A binder for the polymerase beta nucleotidyltransferase domain-containing protein from Streptococcus must cover a largely helical site where hydrophobic side chains lie among acids, bases and amides. The problem is to bury the former while leaving the polar groups with partners or access to water. All structures and outcomes described here are computed, and none is measured.

Target sequence: MGNAIINLISNIEFKKLLDETIRFELYQFGSSLEKEEFNDIDLLLIYKNSEKNKQNEILTLKKIIKSYLFKQYQIDIDITVLSENEEKEKKFLEQVNYIKVY

Starting binder sequence: NPGYSSEEQAKGGLEILVEVYKKGEQPLDLEFLMKELKKYSSERVAVRFIASYLVLSDESKNEKEFEKEMSKSMVEILEEANN

Here is the predicted structure of the unmutated complex.
Amino acid sequence: MGNAIINLISNIEFKKLLDETIRFELYQFGSSLEKEEFNDIDLLLIYKNSEKNKQNEILTLKKIIKSYLFKQYQIDIDITVLSENEEKEKKFLEQVNYIKVY
Amino acid sequence: NPGYSSEEQAKGGLEILVEVYKKGEQPLDLEFLMKELKKYSSERVAVRFIASYLVLSDESKNEKEFEKEMSKSMVEILEEANN
């Protein structure tokens, strides 16, 4: 499942779309990797601190990723959004199994 | 091309995106869309058109609303690119 998400967003034309957005990283995290392979794909989007004032662009990026995965592969996902600073404070990735997908 | 509005400049790309929206086929052929949209715009602008398509195709209730909102978005993208 995790490898499938990496392959799904590796399309060269889609990467061009992502490169025109804000600066971010994307992770698939633990619960969805192990417990509910077919029903619960959870992604964590961490945007760079330089983008903190671009809330509309962050929301748009979330919509682009959801729409792409649904239109290309009929995958409906949940995306959680954190800033770099919020992740450093929460240490969410240290508490779950994850793979980096972008 | 002095005197032409951004709406007039966007017309060809809009026709392509409306046809893709009408067909509703999945998966999208992103390579085809990029190739066709680049006939009317730079690669950077075409990328932004496709990103806007992804959002608006999910948000719009019907083809008429999609065409209206997509045209508006494409004009804004072109005006930003030309400034």
């Amino acid at each position: 499942m995790g490898n499938a998400i990496i392959n799904l967003i590796s399309n060269i034309e889609f990467k061009k779309l992502l490169d025109e957005t804000i600066r971010f990283e994307l992770y698939q995290f633990g619960s969805s990797l192990e417990k509910e392979e077919f029903n619960d794909i959870d992604l964590l989007l961490i945007y760079k601190n330089s983008e903190k004032n671009k809330q509309n662009e962050i929301l748009t990026l979330k919509k682009i990723i959801k729409s792409y995965l649904f239109k290309q592969y009929q995958i409906d996902i949940d995306i959680t959004v954190l800033s770099e600073n919020e992740e450093k404070e929460k240490k969410f990735l240290e508490q779950v199994n994850y793979i980096k997908v972008y | 091309n002095p005197g032409y509005s951004s709406e007039e400049q966007a017309k060809g790309g809009l026709e392509i995106l409306v046809e893709v929206y009408k067909k509703g086929e999945q998966p999208l052929d992103l390579e085809f869309l990029m190739k066709e949209l680049k006939k009317y715009s730079s690669e950077r602008v075409a990328v932004r058109f496709i990103a806007s398509y992804l959002v608006l195709s999910d948000e719009s209730k019907n083809e008429k609303e999609f065409e209206k909102e997509m045209s508006k978005s494409m004009v804004e993208i072109l005006e930003e690119a030309n400034n």

Binder helix 3 runs across target K16, L17, E20, K63, I64, S67, Y68 and K71. Helix 2 meets target E13, F14 and Y68, and the loop before it reaches target K71, Q72 and Q74. All swaps are in the binder, and each mutant is built from and compared with the parent, the best design so far.

In the A51V/L54I/S57T mutant, the predicted bond with the target is far weaker than in the parent. In the parent, these helix 3 residues touch target I64, cover target S67, Y68 and K71, and hydrogen-bond to K71, respectively. All three replacements are β-branched, which may strain the helix, but no reliable pose emerges to show the cause.

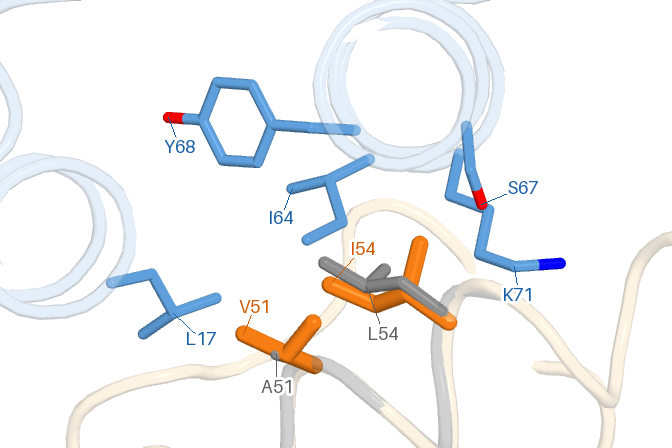
L54I and A51V overlaid on the parent's pose near target I64, S67 and Y68, with old side chains gray, new ones orange and target residues blue. Dashes in these pictures mark polar contacts in a single prediction; the discussion ignores those that don't recur across predictions.

Q26Y/P27Y/D58E is evaluated for its effect on binding, and the computed call is strongly unfavorable. The swaps replace a hydrogen-bond partner of target Q74 and a rigid loop proline against target Q72, and lengthen the acid that engages target S67 and K71. The mutant cannot be placed with confidence, and any of the three could be responsible.

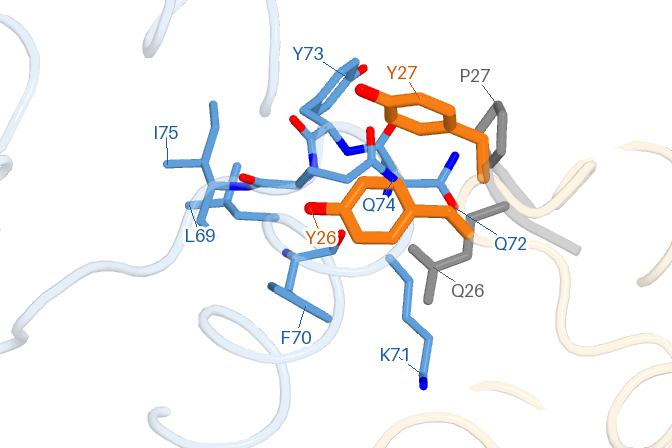
P27Y and Q26Y overlaid on the parent's pose beside target K71, Q72 and Q74.

The binder with A51F is predicted to underperform the parent by a wide margin. The ring keeps alanine's contact with target I64 and adds target L17 and L18, but binder L30 loses target E13 and F14, and binder M34 also leaves E13. The extra bulk probably props helix 2 away from the site.

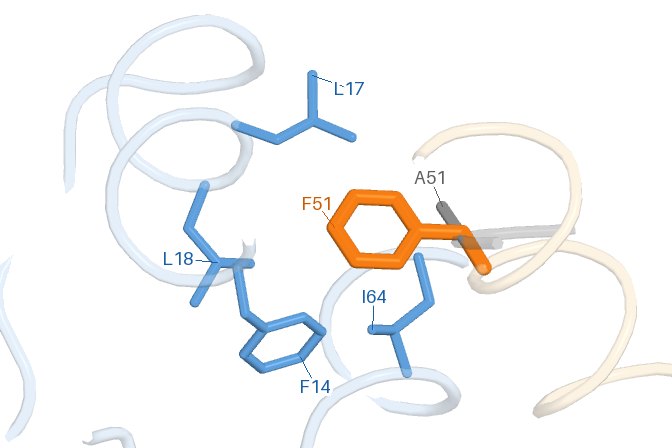
A51F among target F14, L17, L18 and I64.

The modelled effect of L28F/L54P/D58P is severely detrimental, and the binding mode is uncertain. Binder L28 and L54 normally make backbone hydrogen bonds to target Q72 and S67, while D58 pairs with target K71. Proline lacks an amide hydrogen, so two of them plausibly distort helix 3.

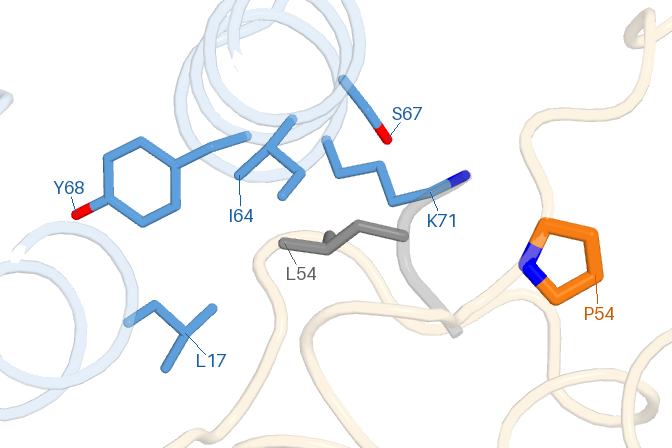
L54P overlaid on the parent's pose near target S67, Y68 and K71.

Predicted affinity following L28M/M34F/D58Q turns out much lower, with no dependable pose. Glutamine cannot reproduce the salt bridge from binder D58 to target K71, and phenylalanine is stiffer than the methionine lying against target E13. Either change, or the loop swap, could matter.

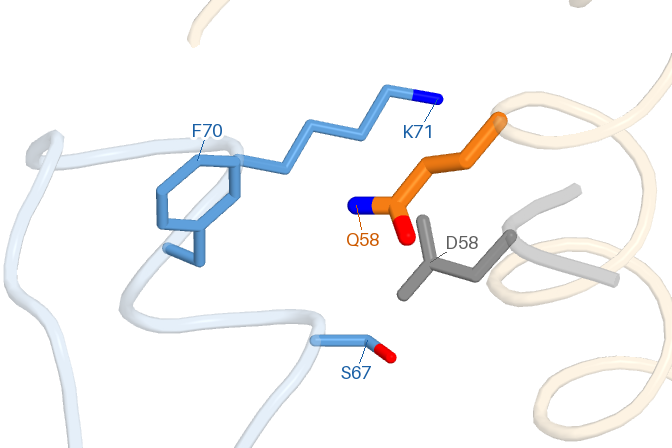
D58Q beside target S67, F70 and K71.

In the L30W/E43Q/L54A mutant, the bond with the target is computed to be far weaker. The swaps enlarge the leucine fitted against target E13, F14 and Y68, neutralize the partner of target K16 and trim the leucine over target S67 and Y68. Crowding, lost charge and lost burial are all possible, and the unresolved pose does not separate them.

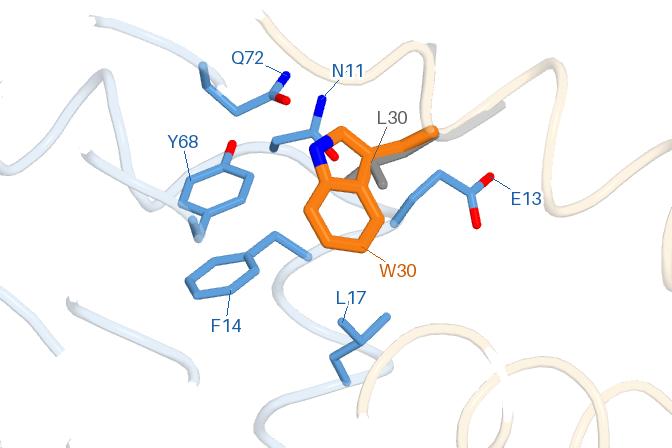
L30W overlaid on the parent's pose near target E13, F14 and Y68.

For P27L/L28I/L54F, the predicted call on binding is strongly unfavorable. The loop against target Q72 loses its proline and gains a β-branched residue, while a ring replaces the leucine beside target Y68. No convincing complex forms, perhaps because both patches depend on side-chain shape as well as hydrophobicity.

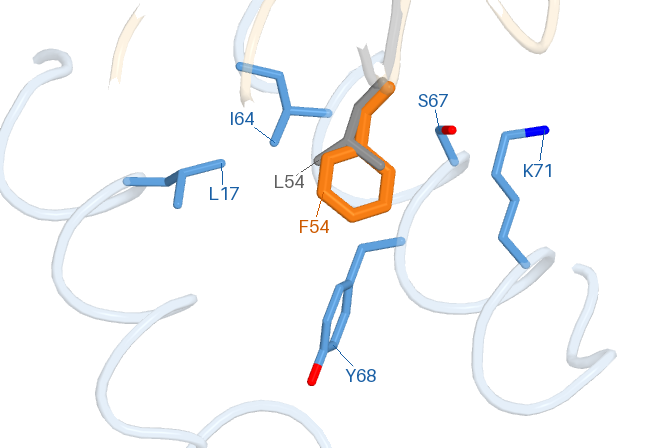
L54F near target I64, S67, Y68 and K71.

The binder with E67K is predicted to outbind the parent. This helix 4 position has no steady target contact with either charge. Elsewhere, binder A51 gains target L17 and binder L54 loses target Y68, shifts that do not clearly explain the gain. E67K is carried forward.

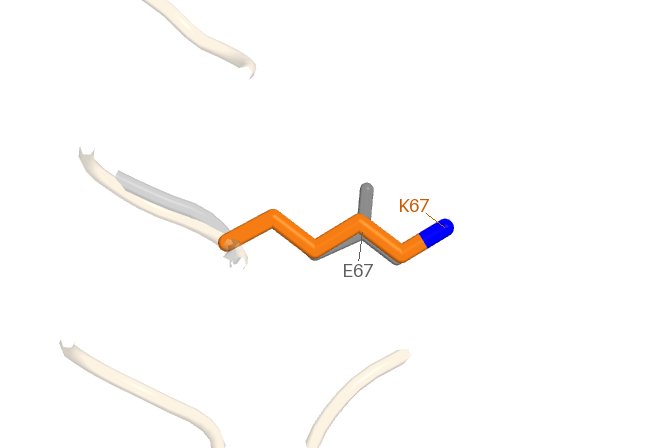
E67K, with no target residue close enough to draw.

The computed effect of L28M/E31D/V55Y is highly detrimental. In the parent, these residues bond through the backbone to target Q72, graze target E13 and rest against target K63. Tyrosine may be too large for the valine's place, but the pose is too uncertain to tell.

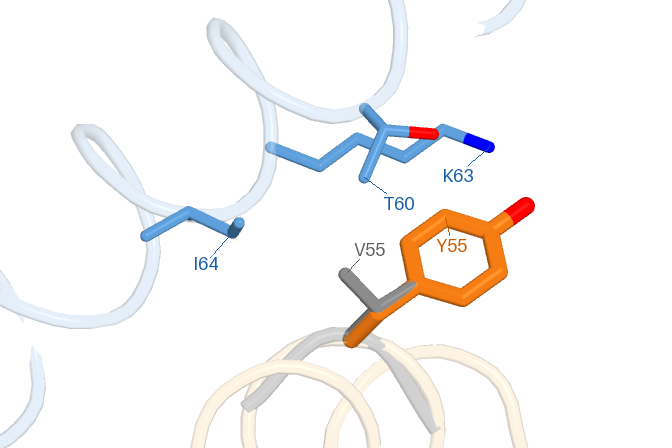
V55Y overlaid on the parent's pose near target T60, K63 and I64.

Modelled affinity following V47L/S52A/V75A turns out higher. Binder L47 keeps valine's contacts with target K16 and L17 but loses E20, while binder L54 regains target Y68. Neither alanine steadily touches the target. Leucine and alanine favor helices more than valine and serine do, so a firmer fold is a possible reason, though no swap is isolated. This mutant becomes the parent.

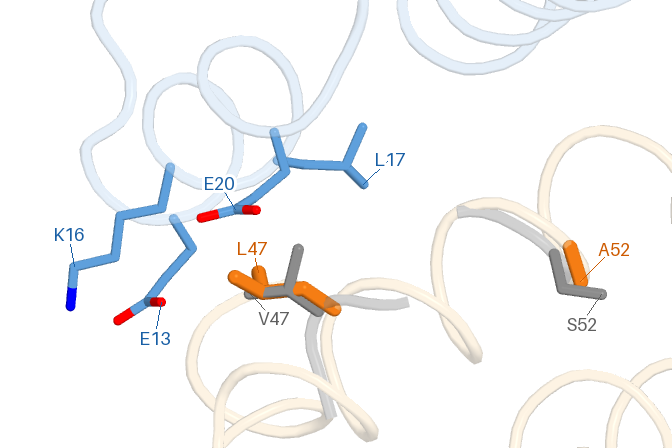
V47L and S52A, with target E13, K16, L17 and E20.

In the R44F mutant, the predicted bond is far weaker than in the parent. Arginine on helix 3 forms a salt bridge with target E20, which phenylalanine cannot make. That this lone swap leaves no trustworthy pose suggests the charge pair helps anchor the binder.

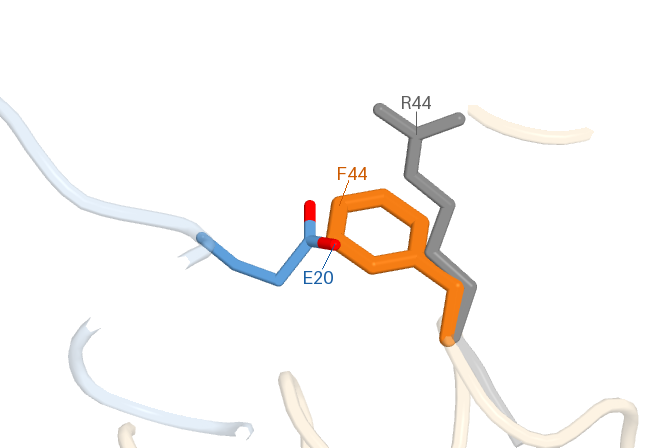
R44F overlaid on the parent's pose beside target E20.

K11E/F32Y/K64E receives a strongly unfavorable call for predicted binding. These binder positions, in helices 1, 2 and 4, have no steady target contact in the parent, yet the complex becomes ill-defined. Contacts offer no explanation, although altered charge or internal packing might.

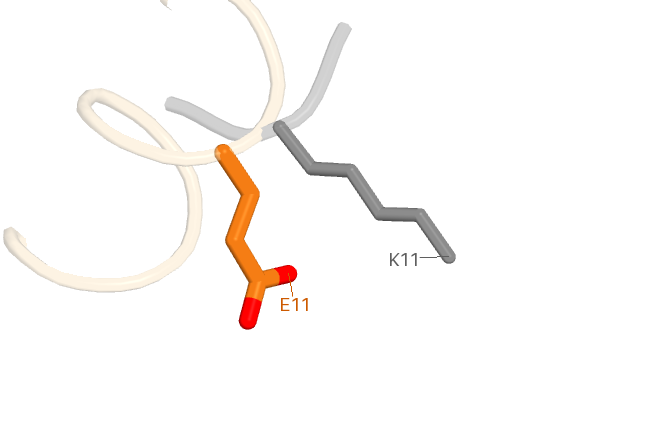
Binder swap K11E, with no target residue in drawing range.

The binder with G12K/D29N/K64E is expected to outbind the parent. None of these positions steadily contacts the target before or after, though binder L47 now reaches target E20. Replacing glycine may stabilize helix 1, but the credit cannot be divided. K64E is tolerated here, which points to K11E or F32Y in the preceding mutant. All three swaps are kept.

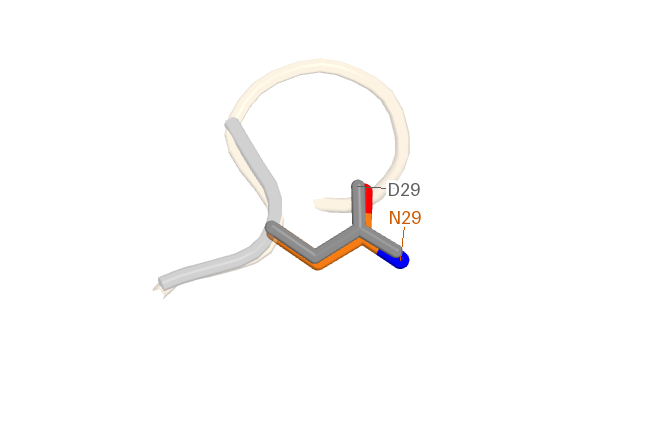
D29N, with no target residue near enough to show.

The predicted effect of L30T/R48E/V55T is severely detrimental. Threonines bring hydroxyls to the hydrophobic contacts with target F14 and Y68 and with the stem of target K63, while an acid replaces an arginine that skims target E20. Poorer burial and repulsion are both plausible, but no firm pose is available to check.

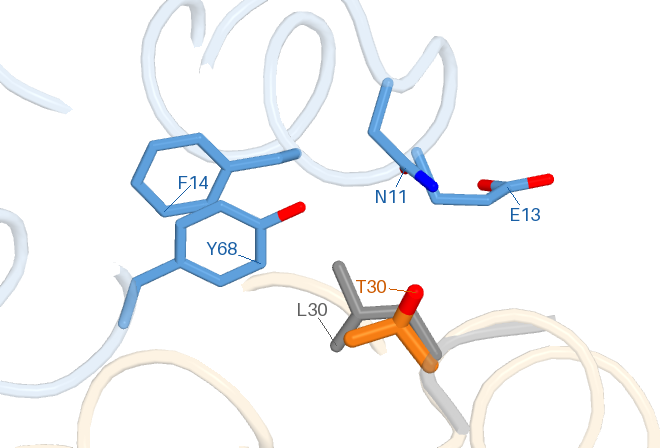
L30T overlaid on the parent's pose near target N11, E13, F14 and Y68.

Computed affinity following Q26L/L30M/V55L is about unchanged. Binder L26 trades the hydrogen bond to target Q74 for nonpolar contact with K71 and Q74, M30 keeps leucine's partners and adds target N11, and L55 stays on target K63. Binder L28 adds a backbone bond to target K71, and L54 gains target F14 and I64 as A51 loses I64. These exchanges appear to balance, and the parent is retained.

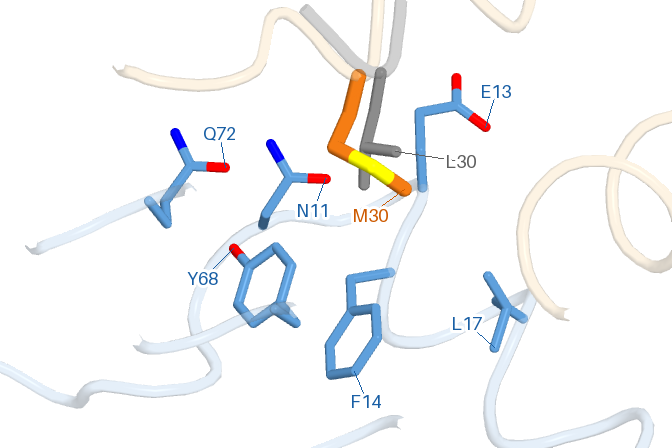
L30M among target N11, E13, F14 and Y68.

In the L47Y mutant, the modelled bond is about as strong as in the parent. Tyrosine keeps target K16, L17 and E20 and adds a hydrogen bond to target E13, while binder L54 gains target K71. Binder E43 escapes the like charge of E13 but loses its salt bridge to K16, and binder M34 leaves E13. Gains and losses seem to cancel, so leucine stays.

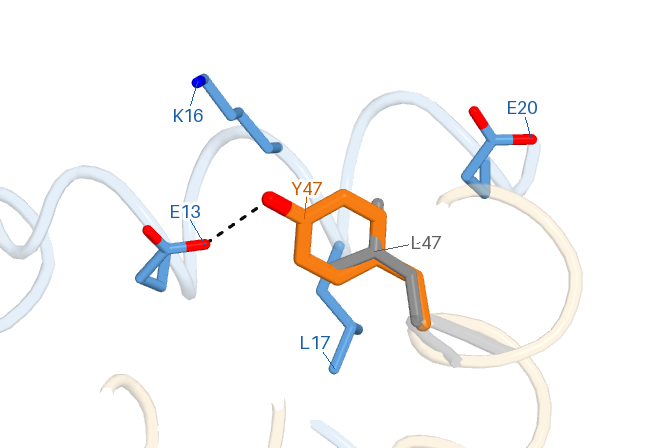
L47Y with target E13, K16, L17 and E20.

For S57R, the computed verdict on binding is strongly unfavorable, and the binder finds no well-defined position. Serine hydrogen-bonds to target K71. Arginine would put a long cation beside that lysine, probably exchanging the bond for crowding and repulsion.

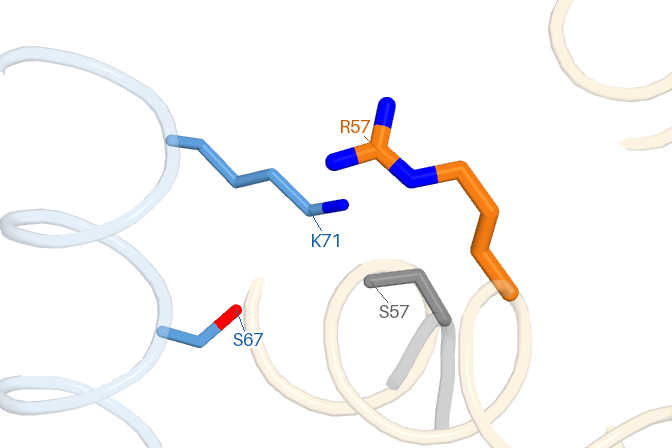
S57R overlaid on the parent's pose beside target S67 and K71.

The binder with L28Y/L47P/Y53I is predicted to fall far short of the parent. The backbone bond at binder position 28 moves from target Q72 to Y68, and binder Q26 loses target Q74. P47 keeps target L17 and E20 but loses K16, and I53 gives up tyrosine's faint touch on target K71. Binder A51 leaves target L17, while binder M34 and the like-charged K38 approach K16. A shifted loop and a proline-strained helix 3 may both contribute.

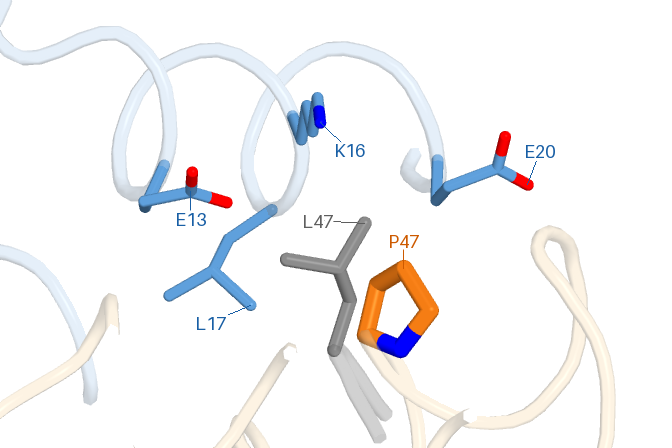
L47P near target E13, K16, L17 and E20.

The best design overall carries G12K/D29N/V47L/S52A/K64E/E67K/V75A and is predicted to bind far better than the start, with a confidently modelled interface.

Final binder sequence: NPGYSSEEQAKKGLEILVEVYKKGEQPLNLEFLMKELKKYSSERVALRFIAAYLVLSDESKNEEEFKKEMSKSMAEILEEANN

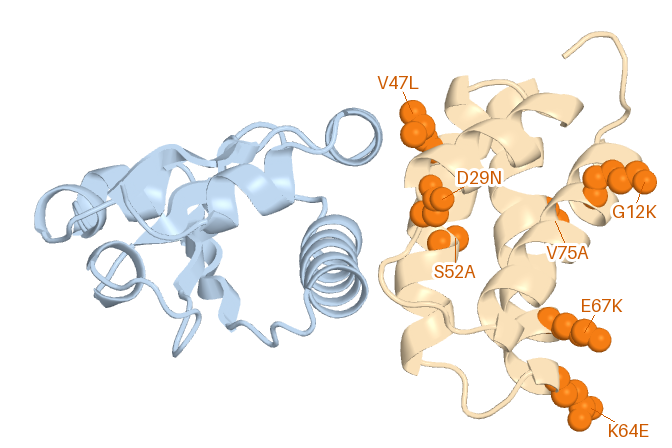
The final complex, with the target pale blue, the binder pale orange and side chains that differ from the start as orange spheres.

The predictions favor a hydrophobic center with polar anchors around it. Binder L30, L47, I50, A51 and L54 cover target F14, L17, I64 and Y68. Position 51 appears to need a small side chain, position 47 accepts leucine or tyrosine, and positions 30 and 55 suit medium-sized nonpolar residues. Leucine remains the choice at 54, although its replacements are only tested alongside other swaps.

At the rim, the models favor binder R44 opposite target E20 and the small, polar S57 beside target K71. They also retain binder acids E43, D58 and E59 opposite target K16, K71 and K63, and the backbone bond from binder L28 to target Q72. They disfavor a ring at 44 or 51, arginine at 57 and, less certainly, proline in helix 3. Since only one of the retained swaps steadily touches the target, the predictions also favor tuning the scaffold behind these contacts.